Researcher: The target is a bacterial ribosome-associated protein of the HPF/RaiA family: MKVQINTDNHVQHDESLTRHVESAVASALDRFGDQVTRVEVHVRDKNGGKTGGNDKHCMMEARLEGLPPMTASEDADSVASAVSGAARKLQRVLDHALGRLTH

The starting binder is a nanobody: EVQLVESGGGLVQPGGSLRLSCAASGFISEKSLLSWVRQAPGKGLEWVATISVEIGRTDYVDSVKGRFTISRDNAKKSLYLQMNSLRAEDTAVYYCAKTDHDTPIYDSRGQGTLVTVSS

How does it sit on the target?

Modeller: All structures and outcomes here are computed predictions, not measurements. Numbering runs sequentially along each chain, without an antibody scheme.

The binder's framework Trp47 lies against the target loop from Gly66 to Pro69, and its Thr50 and Asp59 also touch Pro69. In CDR2, Arg57 forms salt bridges with target Glu40 and Glu61, and Asp59 forms one with target Arg63. Leu33 in CDR1 and His101 in CDR3 meet Thr71 on a target strand. Binder Asp102 pairs with that strand's backbone and bridges to target Lys89, while binder Pro104 rests on the target helix at Val93 and His96.

Researcher: Does the first trial, isoleucine in place of the binder's Leu33, bring stronger binding than the start?

Modeller: No, predicted binding weakens. Leucine rests against target Thr71, whereas the variant cannot be placed with confidence. Isoleucine branches closer to the backbone, so it may fit this spot poorly despite being the same size.

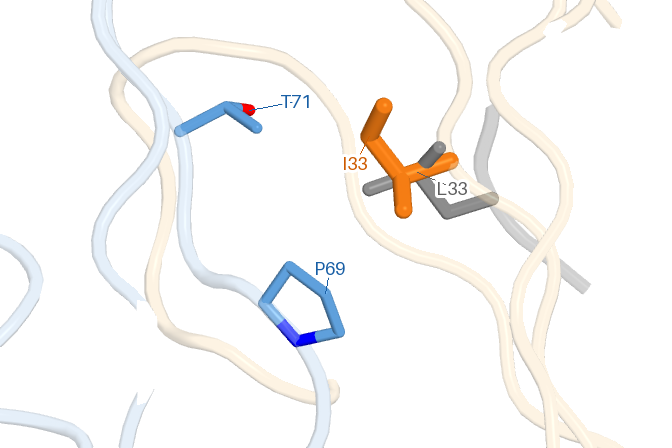
Isoleucine in place of Leu33 near target Pro69 and Thr71, with the old side chain gray, the new one orange and target residues blue. The close-ups each come from a single predicted structure, whose polar contacts are dashed; only those that persist from model to model count as bonds in the text.

Researcher: With arginine in place of Ser35, is the binder stronger or weaker than the start?

Modeller: Weaker, by prediction. Serine has no consistent contact with the target, yet arginine leaves the binding arrangement uncertain. Lost side-chain contacts cannot explain that; perhaps a long, charged residue crowds its neighbours.

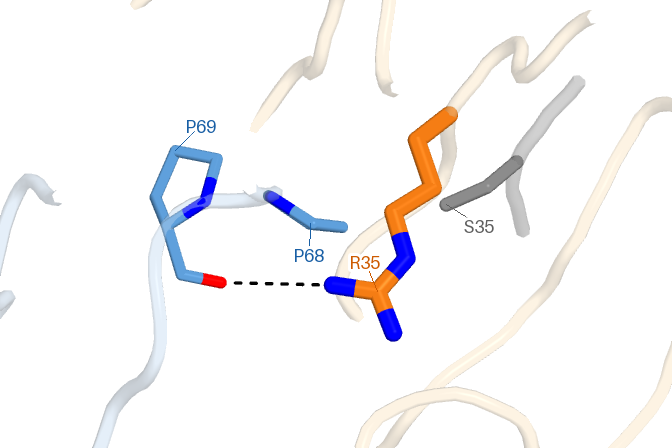
Arginine in place of Ser35, with target Pro68 and Pro69.

Researcher: Could tyrosine in place of Ile105, in CDR3, weaken the interaction?

Modeller: Unlikely; it is predicted to strengthen it. Neither residue keeps a steady hold on the target, so the contacts leave the gain unexplained. Tyr105 is carried forward, and this variant becomes the incumbent, the best design so far and the base for the next substitution.

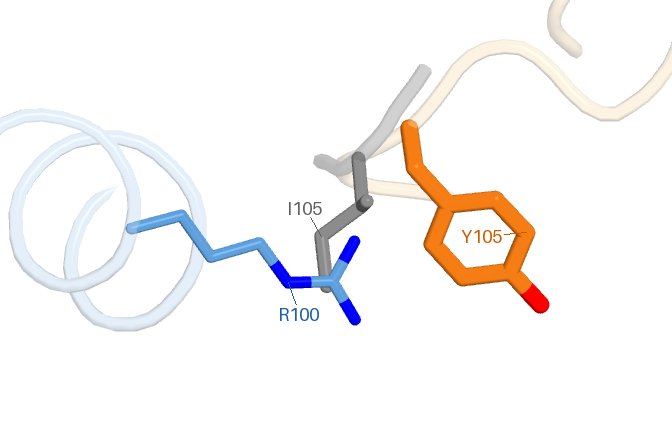
Tyrosine in place of Ile105, with target Arg100.

Researcher: Does arginine in place of Asp59, in CDR2, give stronger binding than the incumbent's?

Modeller: No, predicted binding weakens sharply. Aspartate touches target Pro69 and forms a salt bridge with Arg63, though it also lies near the target's negative Glu61. The arginine variant has no reliable placement. A positive charge beside target Arg63 and the binder's own Arg57 is a plausible cause.

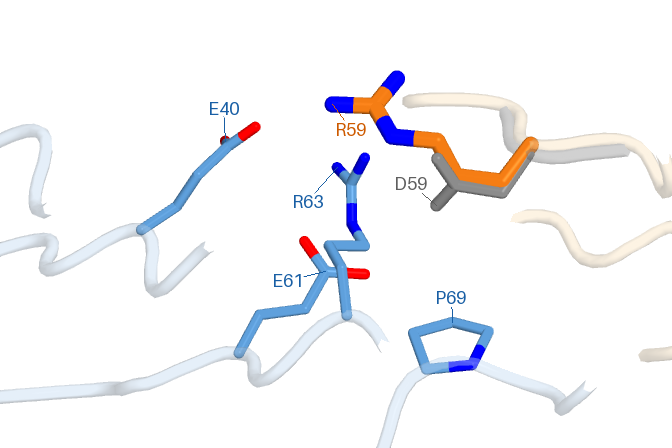
Arginine in place of Asp59, laid onto the earlier design's pose, with target Glu40, Glu61, Arg63 and Pro69.

Researcher: Which better describes phenylalanine in place of His101, in CDR3: a stronger binder or a weaker one?

Modeller: A far weaker one, as modelled. Histidine nestles against target Met59, Thr71, Ala72 and Ser73, and hydrogen bonds to Thr71. With phenylalanine, no dependable complex emerges. Its larger ring lacks the nitrogens for that bond, which suggests that the site needs more than an aromatic surface.

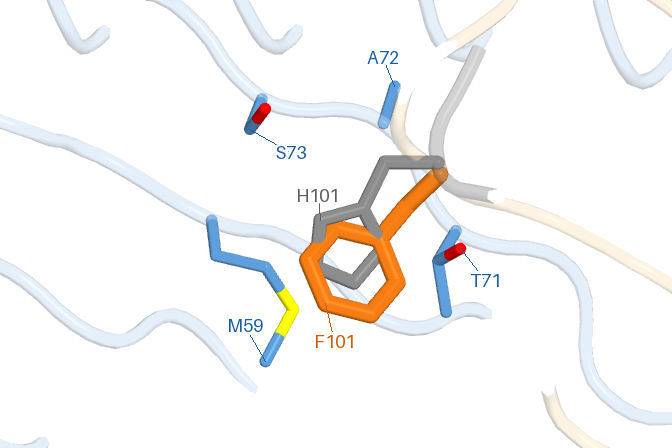
Phenylalanine in place of His101, with target Met59, Thr71, Ala72 and Ser73.

Researcher: Could valine in place of Pro104, in the same loop, weaken binding?

Modeller: Unlikely; predicted binding stays similar. In the incumbent, proline leans on target His96. Valine meets target Met70 and Ala97 instead, while binder Asp102 loses its packing against target Lys89. The exchange appears to balance out, and Pro104 stays.

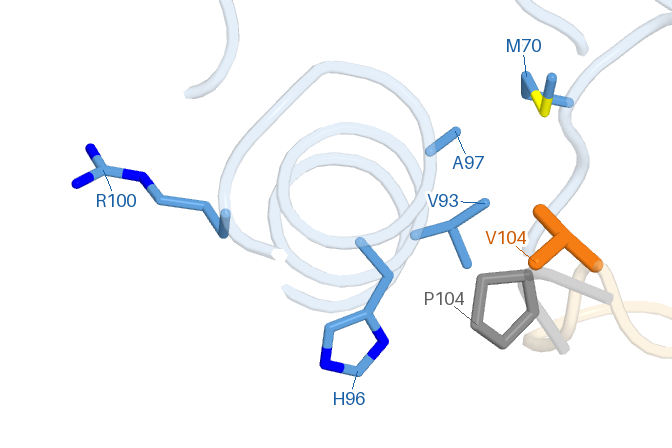
Valine in place of Pro104, with target Met70, Val93, His96 and Ala97.

Researcher: Does methionine in place of Ile55, in CDR2, strengthen binding?

Modeller: No, computed binding is much weaker. Isoleucine sits against His42 and Met59 on the target's sheet, and the methionine variant cannot be positioned confidently. Both are hydrophobic, so the compact, branched shape probably matters here.

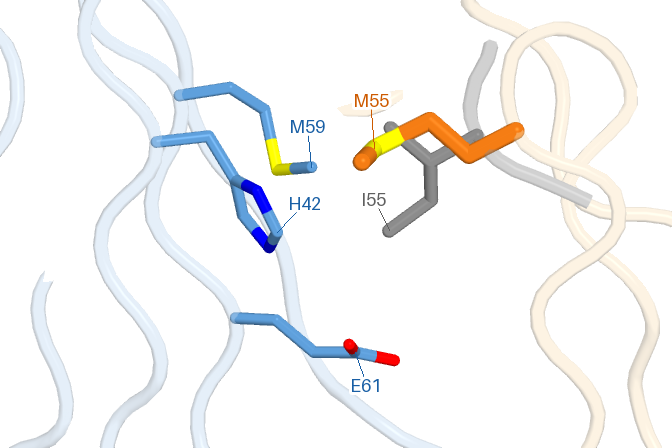
Methionine in place of Ile55, laid onto the earlier design's pose, with target His42, Met59 and Glu61.

Researcher: Is the binder stronger or weaker with phenylalanine in place of Asp59?

Modeller: Neither; it is predicted to bind equivalently. Phenylalanine still lies against target Arg63 and Pro69. It gives up the salt bridge to Arg63 but also removes a negative charge near target Glu61, and those effects may cancel. The incumbent keeps Asp59.

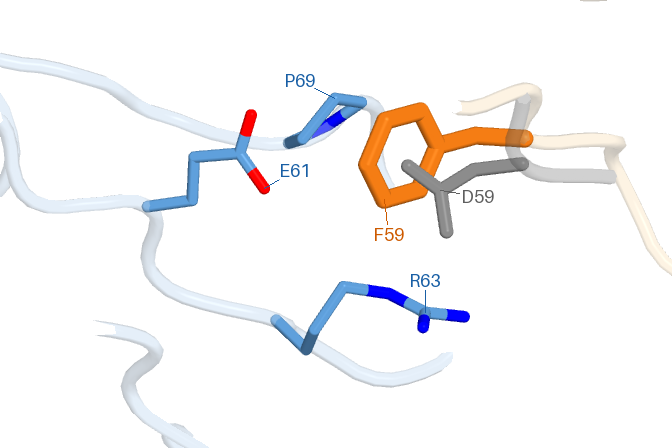
Phenylalanine in place of Asp59, with target Glu61, Arg63 and Pro69.

Researcher: Could isoleucine in place of Ser52, in CDR2, weaken the interaction?

Modeller: Unlikely; it is expected to strengthen it greatly. Serine makes no lasting contact, whereas isoleucine reaches target Glu61 and Pro69. The larger, nonpolar side chain probably fills a gap between the target's strand and loop. Ile52 joins Tyr105 in the new incumbent.

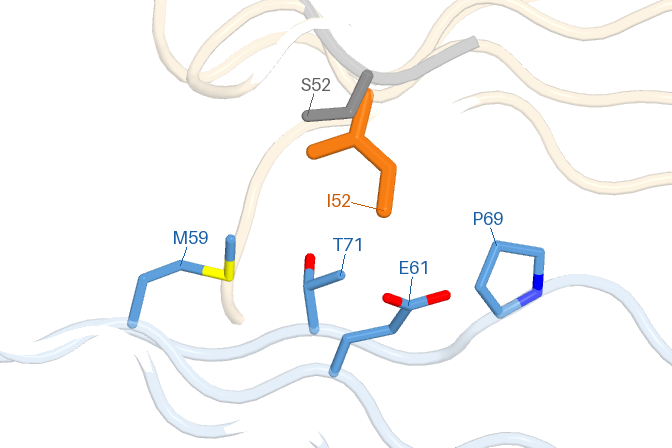
Isoleucine in place of Ser52, with target Met59, Glu61, Pro69 and Thr71.

Researcher: Does aspartate in place of Arg57, also in CDR2, improve on that incumbent?

Modeller: No; predicted binding is about the same. Arginine bridges to target Glu40 and Glu61 but sits near target Arg38 and Arg63. Aspartate reverses this, bridging to Arg63 and sitting near both glutamates, while binder Asp59 loses its hold on Arg63. This mixed patch seems to offer either charge both attraction and repulsion. Arg57 remains.

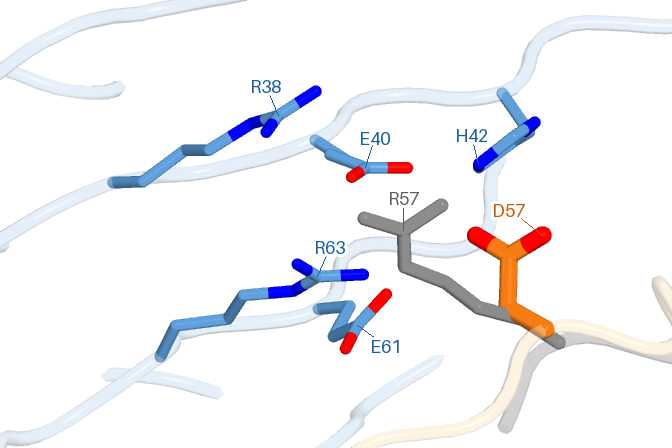
Aspartate in place of Arg57, with target Arg38, Glu40, Glu61 and Arg63.

Researcher: Does phenylalanine in place of Asp102, in CDR3, make a stronger binder or a weaker one?

Modeller: A much weaker one, the prediction says. Aspartate makes a backbone-to-backbone hydrogen bond with target Thr71, touches Ala72, bonds to the backbone of Ser73 and forms a salt bridge with Lys89. Phenylalanine merely grazes target Val93. Binder His101 also loses target Ser73, and binder Pro104 loses Val93, suggesting that aspartate anchors the surrounding loop.

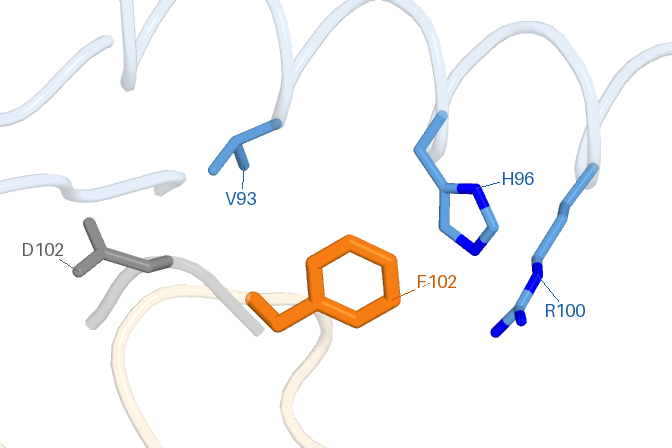
Phenylalanine in place of Asp102, with the old binder laid onto the new pose, beside target Val93, His96 and Arg100.

Researcher: Could tyrosine in place of Glu30, in CDR1, weaken binding?

Modeller: Unlikely; modelled binding stays similar. Glutamate forms a salt bridge with target Arg44, while tyrosine only brushes Arg44 and His57. That bridge appears to contribute little, and the incumbent is unchanged.

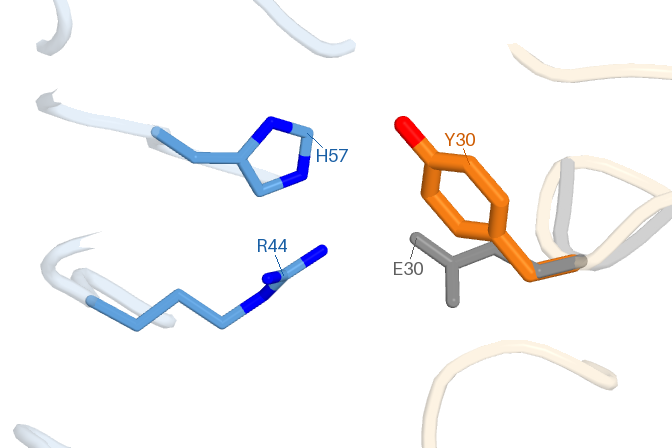
Tyrosine in place of Glu30, with target Arg44 and His57.

Researcher: Does arginine in place of that same Glu30 bring stronger binding?

Modeller: No; predicted binding roughly matches the incumbent's. The salt bridge gives way to a like charge near target Arg44, and binder Trp47 loses contact with target Gly66. Tolerance of a charge reversal suggests a peripheral position, perhaps screened by water. Glu30 is retained.

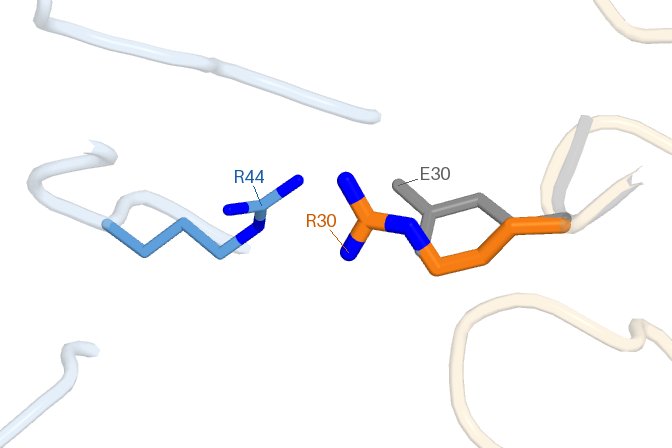
Arginine in place of Glu30, with target Arg44.

Researcher: Which describes tyrosine in place of Glu54, in CDR2: stronger or weaker?

Modeller: Far weaker, as computed. Glutamate forms a salt bridge with target Arg44, hydrogen bonds to His57 and touches Met59. Tyrosine touches all three and hydrogen bonds to Arg44 and His57, but carries no charge. Elsewhere, binder Tyr105 gains contact with target His96, and binder Glu30 loses its bridge to Arg44. The added contacts apparently cannot replace a well-placed carboxylate at position 54.

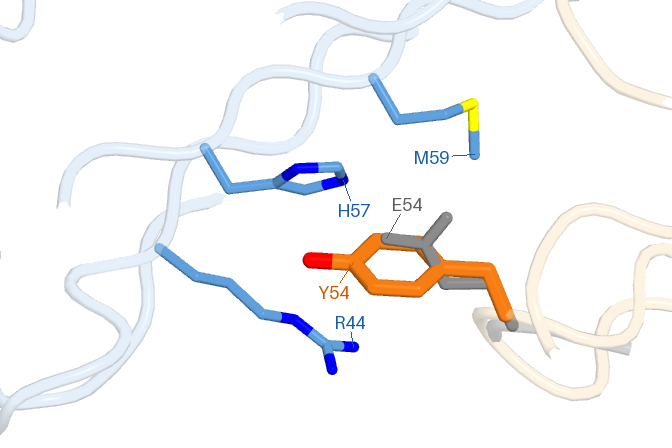
Tyrosine in place of Glu54, with target Arg44, His57 and Met59.

Researcher: Could arginine in place of Thr99, in CDR3, weaken the interaction?

Modeller: Unlikely; the prediction is stronger binding. Threonine has no stable target contact, while arginine hydrogen bonds to the backbone of target Pro69. Binder Pro104 also gains target Met70 and Ala97, although binder Asp59 lets go of target Arg63 and binder Asp102 of target Ala72. Arginine's reach and the added packing may both help. The incumbent now carries Arg99 with Ile52 and Tyr105.

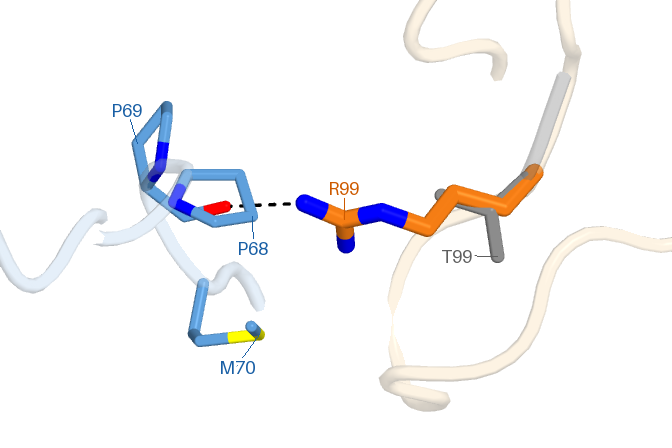
Arginine in place of Thr99, with target Pro68, Pro69 and Met70.

Researcher: Does leucine in place of the binder's Ile52 give stronger binding?

Modeller: No, predicted binding weakens, so Ile52 stays. Leucine keeps the contact with target Glu61 but trades Pro69 for Thr71. Binder Asp59 regains its bridge to target Arg63, and binder Arg57 settles against target Glu40 while nearing the like-charged Arg38. Isoleucine's branching may suit the space beside Pro69 better.

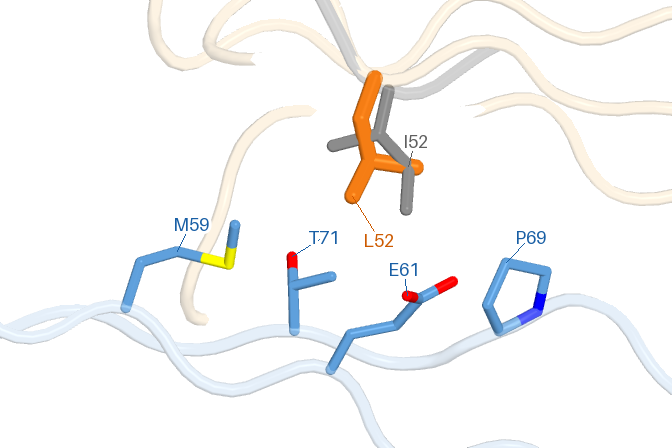
Leucine in place of Ile52, with target Met59, Glu61, Pro69 and Thr71.

Researcher: Is the binder stronger or weaker with leucine in place of Asp102?

Modeller: Much weaker, by prediction. Leucine touches target Ala72 and Lys89, but the salt bridge and the hydrogen bonds to target Thr71 and Ser73 disappear. Binder His101 loses target Met59 and its own bond to Thr71, and binder Ile52 loses target Pro69. Binder Asp59 recovers its bridge to target Arg63, evidently without compensating. As with phenylalanine, a nonpolar residue seems unable to anchor this loop.

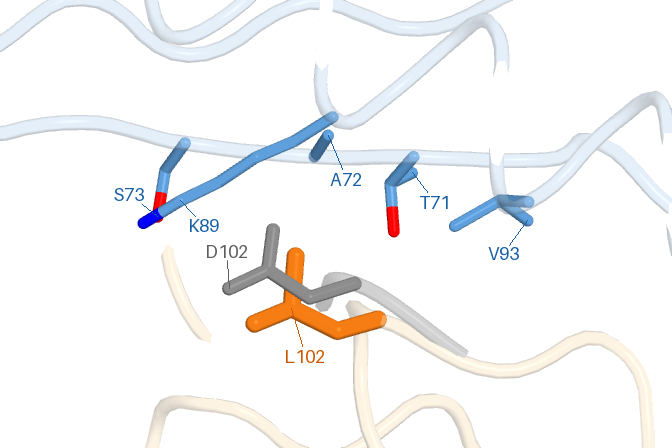
Leucine in place of Asp102, with target Thr71, Ala72, Ser73 and Lys89.

Researcher: Could leucine in place of the binder's Glu54 weaken the interaction?

Modeller: Yes, it is predicted to weaken it greatly. Leucine only skims target Arg44 and His57, losing the salt bridge, the hydrogen bond and the contact with Met59. Among other shifts, binder Glu30 parts from Arg44 and binder Ile52 from target Pro69. Together with the tyrosine trial, this points to a need for negative charge here.

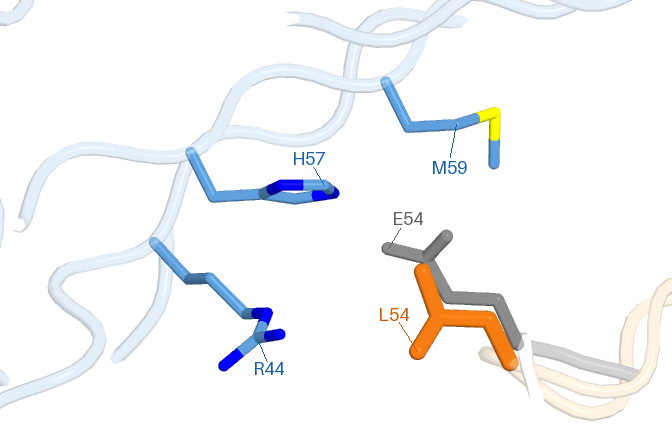
Leucine in place of Glu54, with target Arg44, His57 and Met59.

Researcher: Does methionine in place of the binder's Asp59 bring stronger binding?

Modeller: No; computed binding is about level with the incumbent's. Aspartate now touches target Pro69 and sits near the like-charged Glu61. Methionine lies against target Arg63 and Pro69, and binder Tyr105 picks up target His96, with no clear benefit. Asp59 stays.

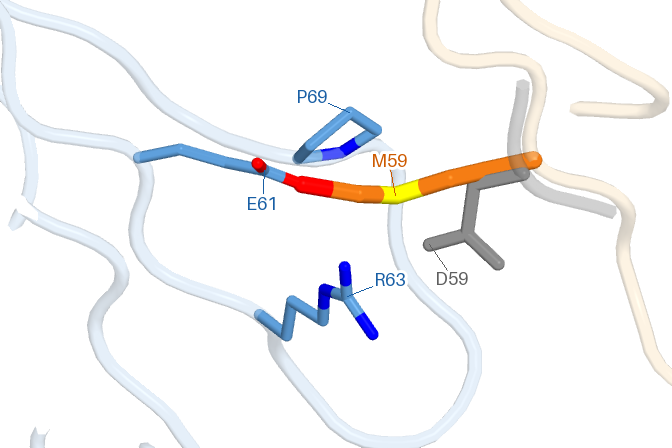
Methionine in place of Asp59, with target Glu61, Arg63 and Pro69.

Researcher: Which design is best overall?

Modeller: The one with isoleucine in place of Ser52, arginine in place of Thr99 and tyrosine in place of Ile105. It is predicted to bind far more strongly than the start, and its interface is modelled with confidence. Its sequence is: EVQLVESGGGLVQPGGSLRLSCAASGFISEKSLLSWVRQAPGKGLEWVATIIVEIGRTDYVDSVKGRFTISRDNAKKSLYLQMNSLRAEDTAVYYCAKRDHDTPYYDSRGQGTLVTVSS

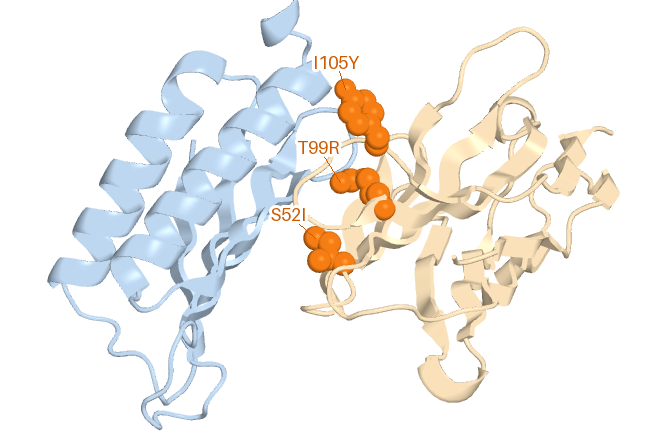
The final complex, with the target pale blue, the binder pale orange and the side chains that differ from the start as orange spheres.

Researcher: What does this target want from a binder?

Modeller: The predictions favor two acidic anchors on the binder: Glu54 facing target Arg44 and His57, and Asp102 facing target Lys89 and the strand from Thr71 to Ser73. Binder His101 adds a ring that can hydrogen bond to that strand.

They also favor closely fitted hydrophobic residues, with binder Ile52 against target Glu61 and Pro69, Ile55 against target His42 and Met59, and Leu33 against target Thr71. Arginine suits binder position 99, where it reaches the target's loop backbone, and tyrosine suits 105 for reasons the contacts do not show. Binder Trp47 and Thr50 also lie on that loop, but no trial tests them.

Binder positions 30, 57 and 104 accept the substitutions tried without gain, as 59 accepts phenylalanine or methionine, so a salt bridge alone does not mark a residue as essential. The predictions argue against bulky uncharged replacements for the acidic anchors, phenylalanine at 101, arginine at 35 or 59, and treating similar hydrophobic side chains as interchangeable at 33, 52 and 55.